# Fitting a minibinder to SdhE, substitution by substitution

The target was SdhE from Chromatiaceae, an assembly factor that helps attach FAD to succinate dehydrogenase. Its binding site combined helices and loops, with leucines and methionines lying among acidic and polar residues.

Target sequence: MSVACDEDRQLQRLRWQCRRGMLELDLLLAGFLEQGYGDLDEDARRQFERLLGYPDQVIHDWLMQQAVPADAALRDLVARVLAVVVPPSPPD

Starting minibinder, 71 residues: SEEALERRLRQLIAMFAREEGWSEDEAGRVLAEKIERNIERRADDPEYVRRRRRFYRTLLRVIRRIHAEQQ

Structure prediction before any mutation:
């Protein structure tokens, strides 16, 4: 089965799509792709791909908490991105 | 709100510093330099420049606050 090969190509495409040319967006999006994307179910992965289809200014406002997506699924995805990539508390 | 943005910027600086092995001062400075470059490269898009300048001014306030806390 070539599922792993397809996932590698998809991840490579997603990495390219995460590069927006704004360092703060690149850090948040690429960080999430590396740290949290693998844990998403199929529906949430679709929401992340949909997020990447928005204009940079819209994504920026959402991730900087200057606006909130109207769509609940997208709102939940954005909240998860921030929860994963925001610096964690020091480990015990 | 402006407070939410400042808090997020503080978190981004901490994240960037950690990933690069830099001080928060150095990470903040690098982020500011990248924004300046964005503005230069997209000077022909006034709405983009306006938004980046606003973000830049907020970032500078955060950097100054970090410096004050270190005293």

Every structure and outcome here was computed, and none was measured.

The binder met SdhE with three helices. Helix 1 lay across target residues including L27, M64 and V86, helix 2 touched G21 and L23, and helix 3 faced the area around M22, E24 and D61. Each trial modified the best design so far, called the working design, and was compared with it. Substitutions always refer to the binder.

## Trial 1: R51D

Binder R51, on helix 3, rested against target Q57 and formed a salt bridge with D61. The R51D variant was predicted to bind far less avidly than the working design and was dropped. No reliable bound arrangement emerged, probably because aspartate turned an attraction to target D61 into repulsion.

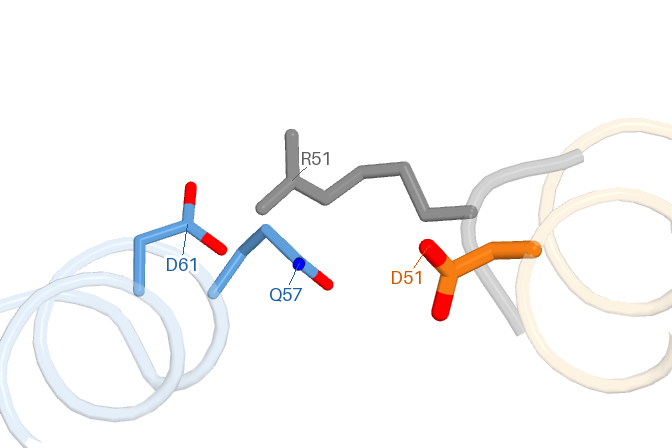
R51D beside target Q57 and D61, with the old side chain in gray, the new one in orange and target residues in blue. Each close-up shows one of several predicted models, with close polar atoms joined by dashes; some don't hold up in repeat predictions, and the text doesn't count them.

## Trial 2: R52D

The neighboring binder residue, R52, touched target M22 and paired its charge with E24. Carrying R52D, the binder was expected to bind far worse than the working design, so arginine stayed. The variant could not be placed with confidence. As before, the likely cause was an acid facing an acid where a salt bridge had been.

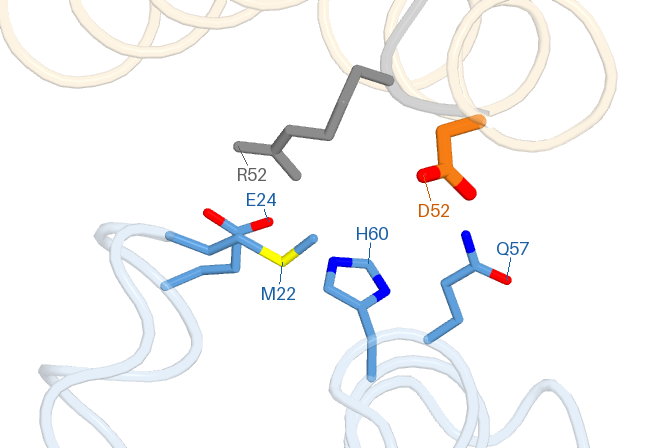
R52D, overlaid on the earlier pose, near target M22, E24, Q57 and H60.

## Trial 3: F55L

The ring of binder F55, also on helix 3, lay against target E24, H60 and M64. The modelled interface after F55L was plausibly as stable as before, and the working design kept phenylalanine.

Leucine reached only target E24. Binder M15 also lost touch with target L28, and binder Y48 with target M22. A smaller hydrophobic side chain apparently sufficed, though the contacts did not explain why these losses cost so little.

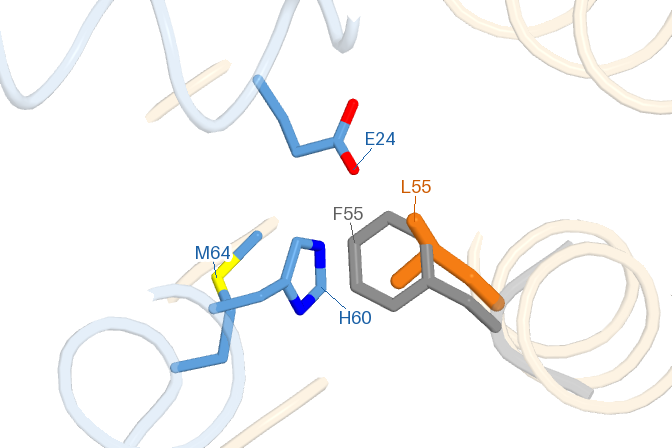
F55L with target E24, H60 and M64.

## Trial 4: L12F/K34R/R52L

This trial changed a residue on each helix. Binder L12 had touched target L28 and M64, K34 had touched target L23, and R52 had engaged target M22 and E24. Per the model, L12F/K34R/R52L probably impaired recognition severely, and the set was discarded.

No dependable complex was found. Leucine could not preserve the salt bridge to target E24, and phenylalanine may have crowded helix 1, but the trial did not separate these effects.

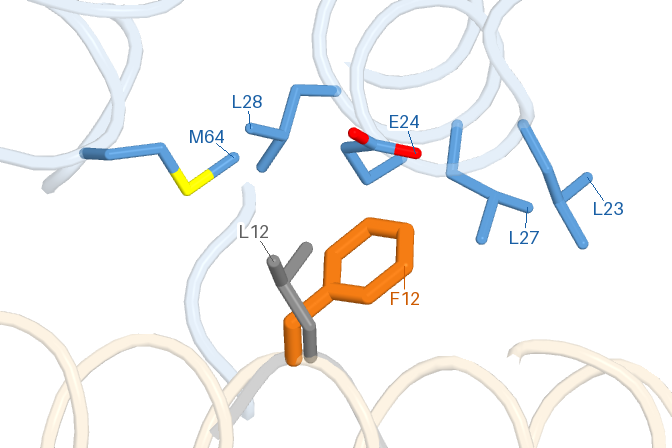
L12F, overlaid on the earlier pose, among target L23, E24, L27, L28 and M64.

## Trial 5: F55K

Lysine replaced the binder ring that sat against target E24, H60 and M64. Once F55K was introduced, the predicted interaction weakened sharply, and the variant was set aside. It had no convincing bound position. Although target E24 offered an opposite charge, partly burying a lysine probably cost more than any pairing could repay.

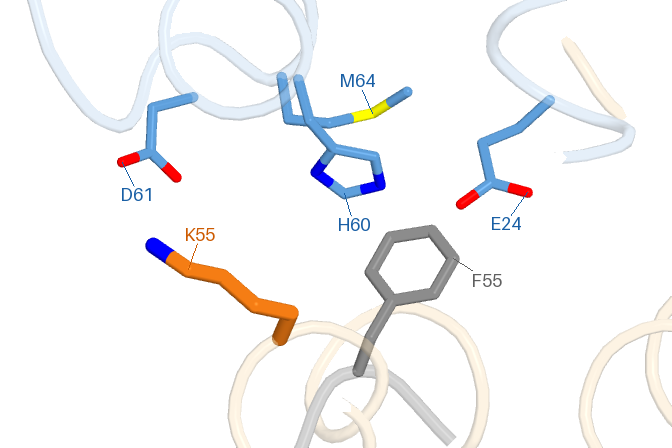
F55K, overlaid on the earlier pose, near target E24, H60, D61 and M64.

## Trial 6: F55I

Isoleucine was next to take the place of binder F55 beside target E24, H60 and M64. The F55I variant was predicted to bind less avidly than the working design and was not kept.

Isoleucine touched only target H60, while binder L9 picked up target M64 and binder L12 picked up target E24. Since leucine had been tolerated, shape seemed to matter: isoleucine branches nearer the backbone, which restricts how it can sit in a helix.

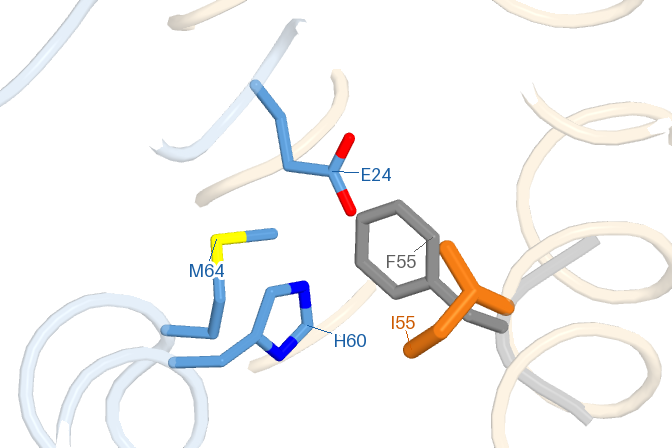
F55I with target E24, H60 and M64.

## Trial 7: F16R

Binder F16, on helix 1, covered target L23 and L27. Carrying F16R, the binder was expected to bind far worse, so the working design stood. Arginine still reached target L27 but lost L23. A flexible, charged side chain was probably a poor cover for this pair of leucines.

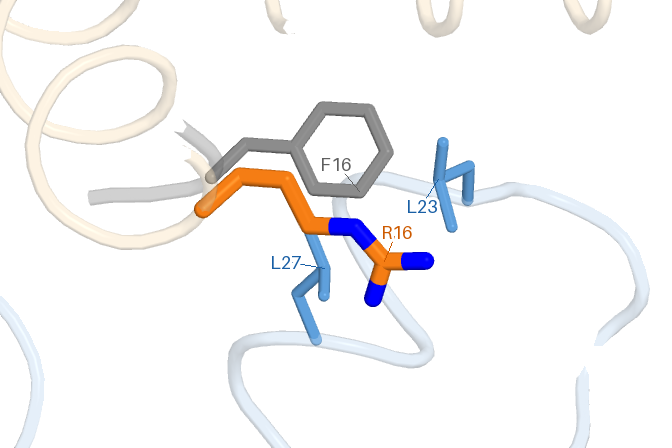
F16R with target L23 and L27.

## Trial 8: Y48V

Binder Y48, on helix 3, leaned on target M22. The computed interface after Y48V was plausibly much less stable, and tyrosine was retained.

The variant could not be positioned reliably. Losing target M22 seemed an incomplete explanation, because F55L had shed that contact without an evident penalty. Valine, smaller and less suited to helices, may also have unsettled the binder's own structure.

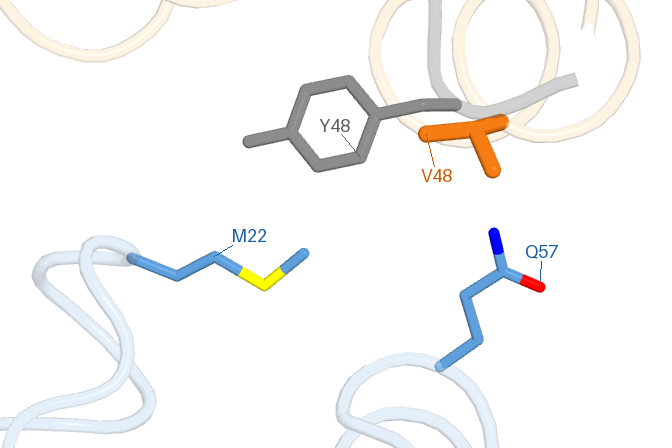
Y48V, overlaid on the earlier pose, near target M22 and Q57.

## Trial 9: F55Y

This substitution added a hydroxyl to the binder ring facing target E24, H60 and M64. Per the model, F55Y probably impaired recognition greatly, and it was dropped.

Tyrosine kept the same partners, and binder R52 gained a hydrogen bond to target H60. Binder M15 and Y48 lost target L28 and M22 respectively, just as with the tolerated leucine, so the contacts did not explain the result. One possibility was that the hydroxyl had too little room or no good partner.

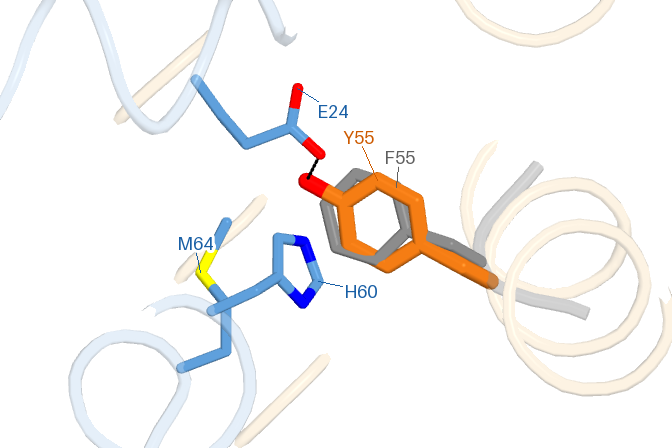
F55Y with target E24, H60 and M64.

## Trial 10: A4P

Binder A4, near the start of helix 1, only grazed target Q65. Once A4P was introduced, the predicted interaction strengthened, and the variant became the working design.

Proline made no persistent contact with the target, so the benefit was probably indirect. Its ring disrupts the middle of a helix but often suits the first turn, where it may have steadied the backbone.

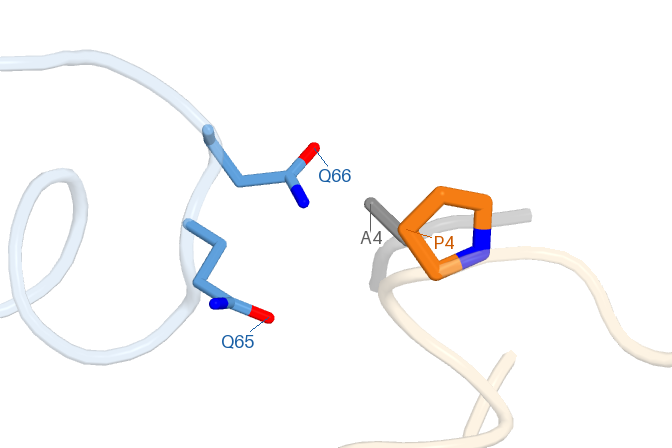
A4P near target Q65 and Q66.

## Trial 11: L5T

In the new working design, binder L5 on helix 1 rested on target M64. The modelled interface after L5T was plausibly more stable, and the substitution was carried forward.

Threonine formed hydrogen bonds to the backbone of target M64 and to Q66. Binder L12 traded target M64 for E24 and L27, while binder R8 stopped packing against target Q65 and binder M15 left target L27. A small polar residue probably suited this edge of the site, though the repacking could also have contributed.

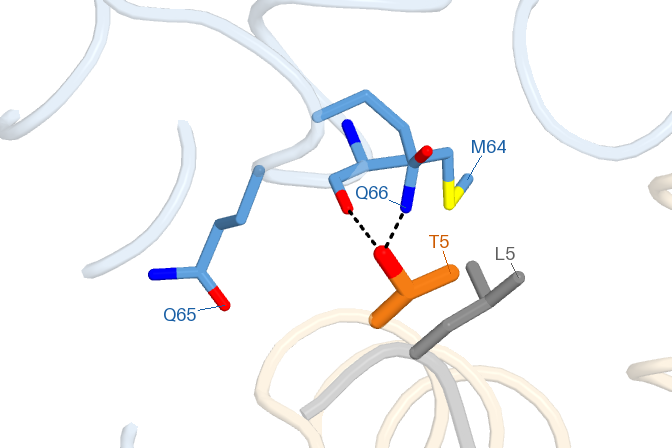
L5T with target M64, Q65 and Q66.

## Trial 12: F16Y

Tyrosine replaced binder F16 over target L23 and L27. The F16Y variant was predicted to bind more avidly than the working design and took its place.

The ring kept both leucines, and binder L31 gained a contact with target E24. Unlike arginine, tyrosine preserved a flat aromatic face. Its hydroxyl showed no hydrogen bond to the target, so the gain may have come from a subtle shift in packing.

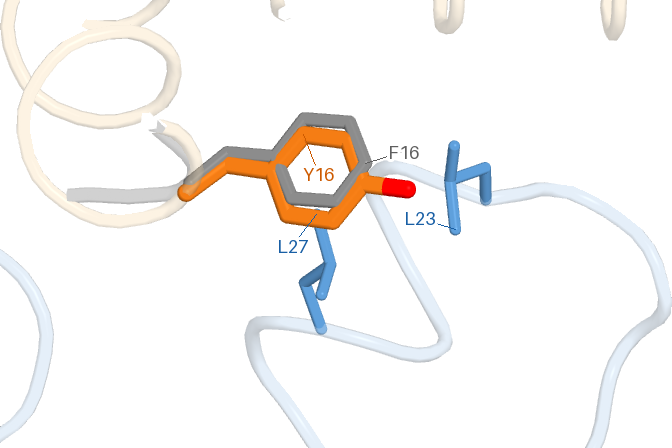
F16Y with target L23 and L27.

## Trial 13: A27L

Binder A27, on helix 2, had no lasting contact with SdhE. Carrying A27L, the binder was expected to bind far worse than the working design, and alanine stayed. No trustworthy complex emerged, and interface contacts offered no explanation. The larger side chain may have disturbed how the binder's helices fitted together.

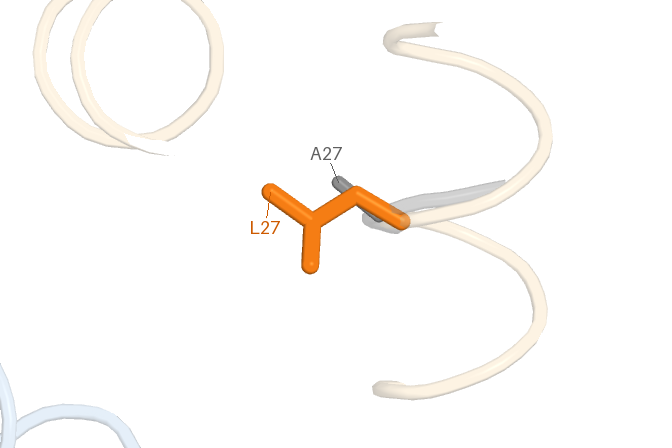
A27L, overlaid on the earlier pose, with no target residue close enough to draw.

## Trial 14: K34R

Binder K34, on helix 2, lay against target L23. The computed interface after K34R was plausibly as stable as before, so lysine remained.

Arginine touched the same leucine. Binder R8 exchanged its hydrogen bond to the target L63 backbone for bonds to Q65 and the V86 backbone, and binder L9 lost target M64. Lysine and arginine both have a hydrocarbon stem, which was probably what target L23 needed.

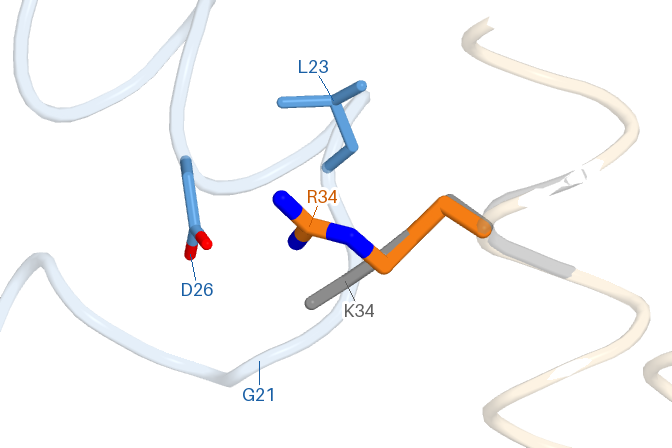
K34R near target G21, L23 and D26.

## Trial 15: R8V/Q11R/E20R

These substitutions all fell on helix 1. Binder R8 had hydrogen-bonded to the target L63 backbone and touched M64, Q65, L82 and V86. Binder Q11 had touched target V86, while E20 had no regular target partner. Per the model, R8V/Q11R/E20R probably enhanced recognition, and the whole set entered the working design.

Binder V8 kept target M64 and Q65, R11 spanned target V86 and P88, and R20 still lacked a steady contact. Target M64 gained packing from binder T5 and lost it from L9. The longer reach at position 11 may have helped, as might the more positive net charge facing an acidic target, but no substitution could be credited alone.

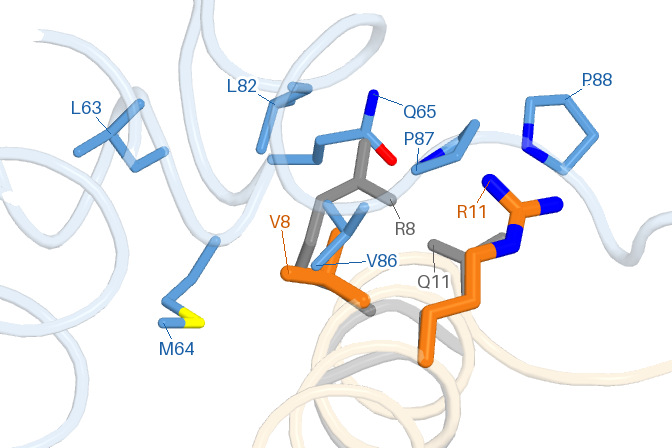
R8V and Q11R with target residues including M64, Q65, V86 and P88.

## Trial 16: L31T/R51E/R52F

Binder L31, on helix 2, touched target L23 and E24. Binder R51 and R52 formed the salt bridges to target D61 and E24. Once L31T/R51E/R52F was introduced, the predicted interaction weakened greatly, and the set was discarded.

The variant found no reliable placement. Removing both salt bridges was a likely cause, consistent with the earlier charge reversals, although threonine may also have cost hydrophobic contact.

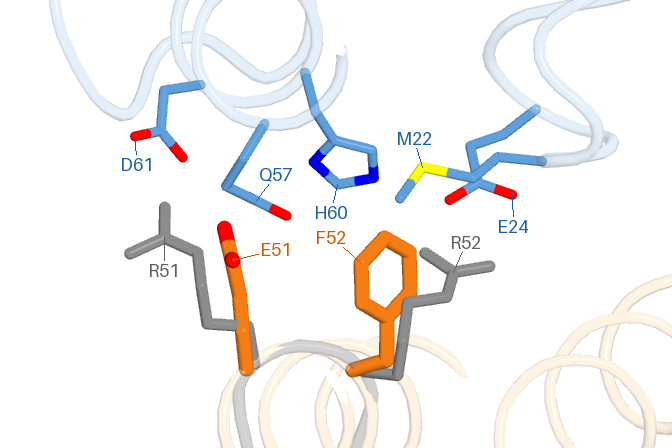
R51E and R52F, overlaid on the earlier pose, near target M22, E24, Q57, H60 and D61.

## Trial 17: K34R

K34R was tried on the updated working design, where binder K34 still touched target L23. The variant was predicted to bind about as well as that design and was not adopted. Arginine held the same contact and nothing shifted elsewhere, again suggesting that either long side chain would serve.

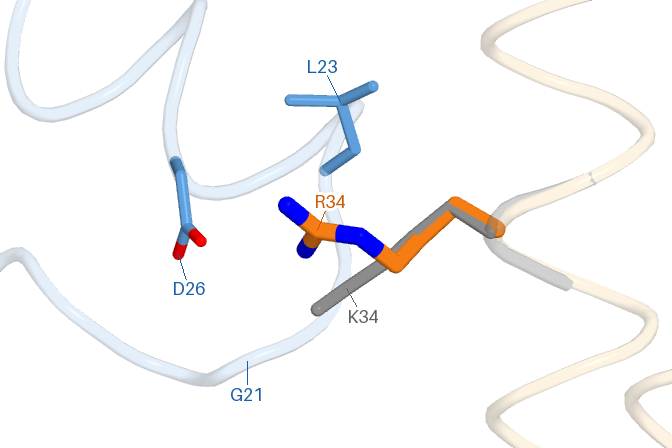
K34R with target G21, L23 and D26.

## The resulting design

The best design came from trial 15 and carried A4P/L5T/R8V/Q11R/F16Y/E20R. It was predicted to bind far better than the starting design, with a confidently modelled interface.

Final sequence: SEEPTERVLRRLIAMYARERGWSEDEAGRVLAEKIERNIERRADDPEYVRRRRRFYRTLLRVIRRIHAEQQ

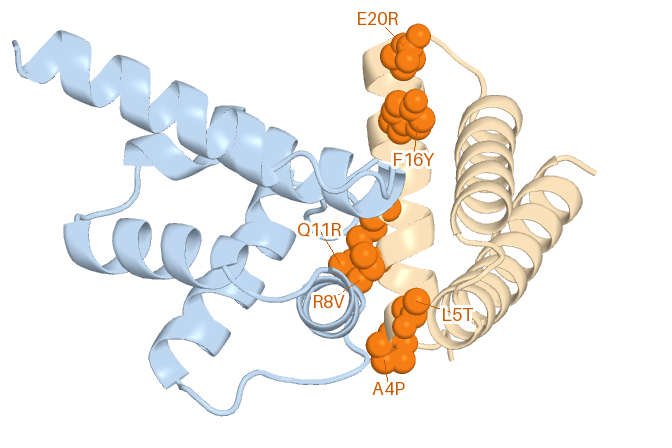
The final complex, with the target in pale blue, the binder in pale orange and side chains that differ from the start as orange spheres.

## What SdhE wants from a binder

On helix 3, the predictions favored arginines at binder positions 51 and 52, opposite target D61 and E24, and tyrosine over valine at 48. Position 55 accepted phenylalanine or leucine, fared worse with isoleucine and fared far worse with lysine or tyrosine.

Over target L23 and L27, they favored an aromatic ring at binder position 16, preferably tyrosine, so the same added hydroxyl helped at one position and hurt at another. Binder 34 could be lysine or arginine. Binder L12 and L31 added packing, and N38 bonded to the target G21 backbone, though none of these was tested alone.

At the start of helix 1, the predictions favored proline at 4 and a hydrogen-bonding threonine at 5. Binder V8, R11 and R20 were supported only as a group. Beyond position 55, the main changes they argued against were acids at 51 or 52, arginine at 16, valine at 48, and enlarging A27 to leucine, even though that alanine made no steady contact with the target.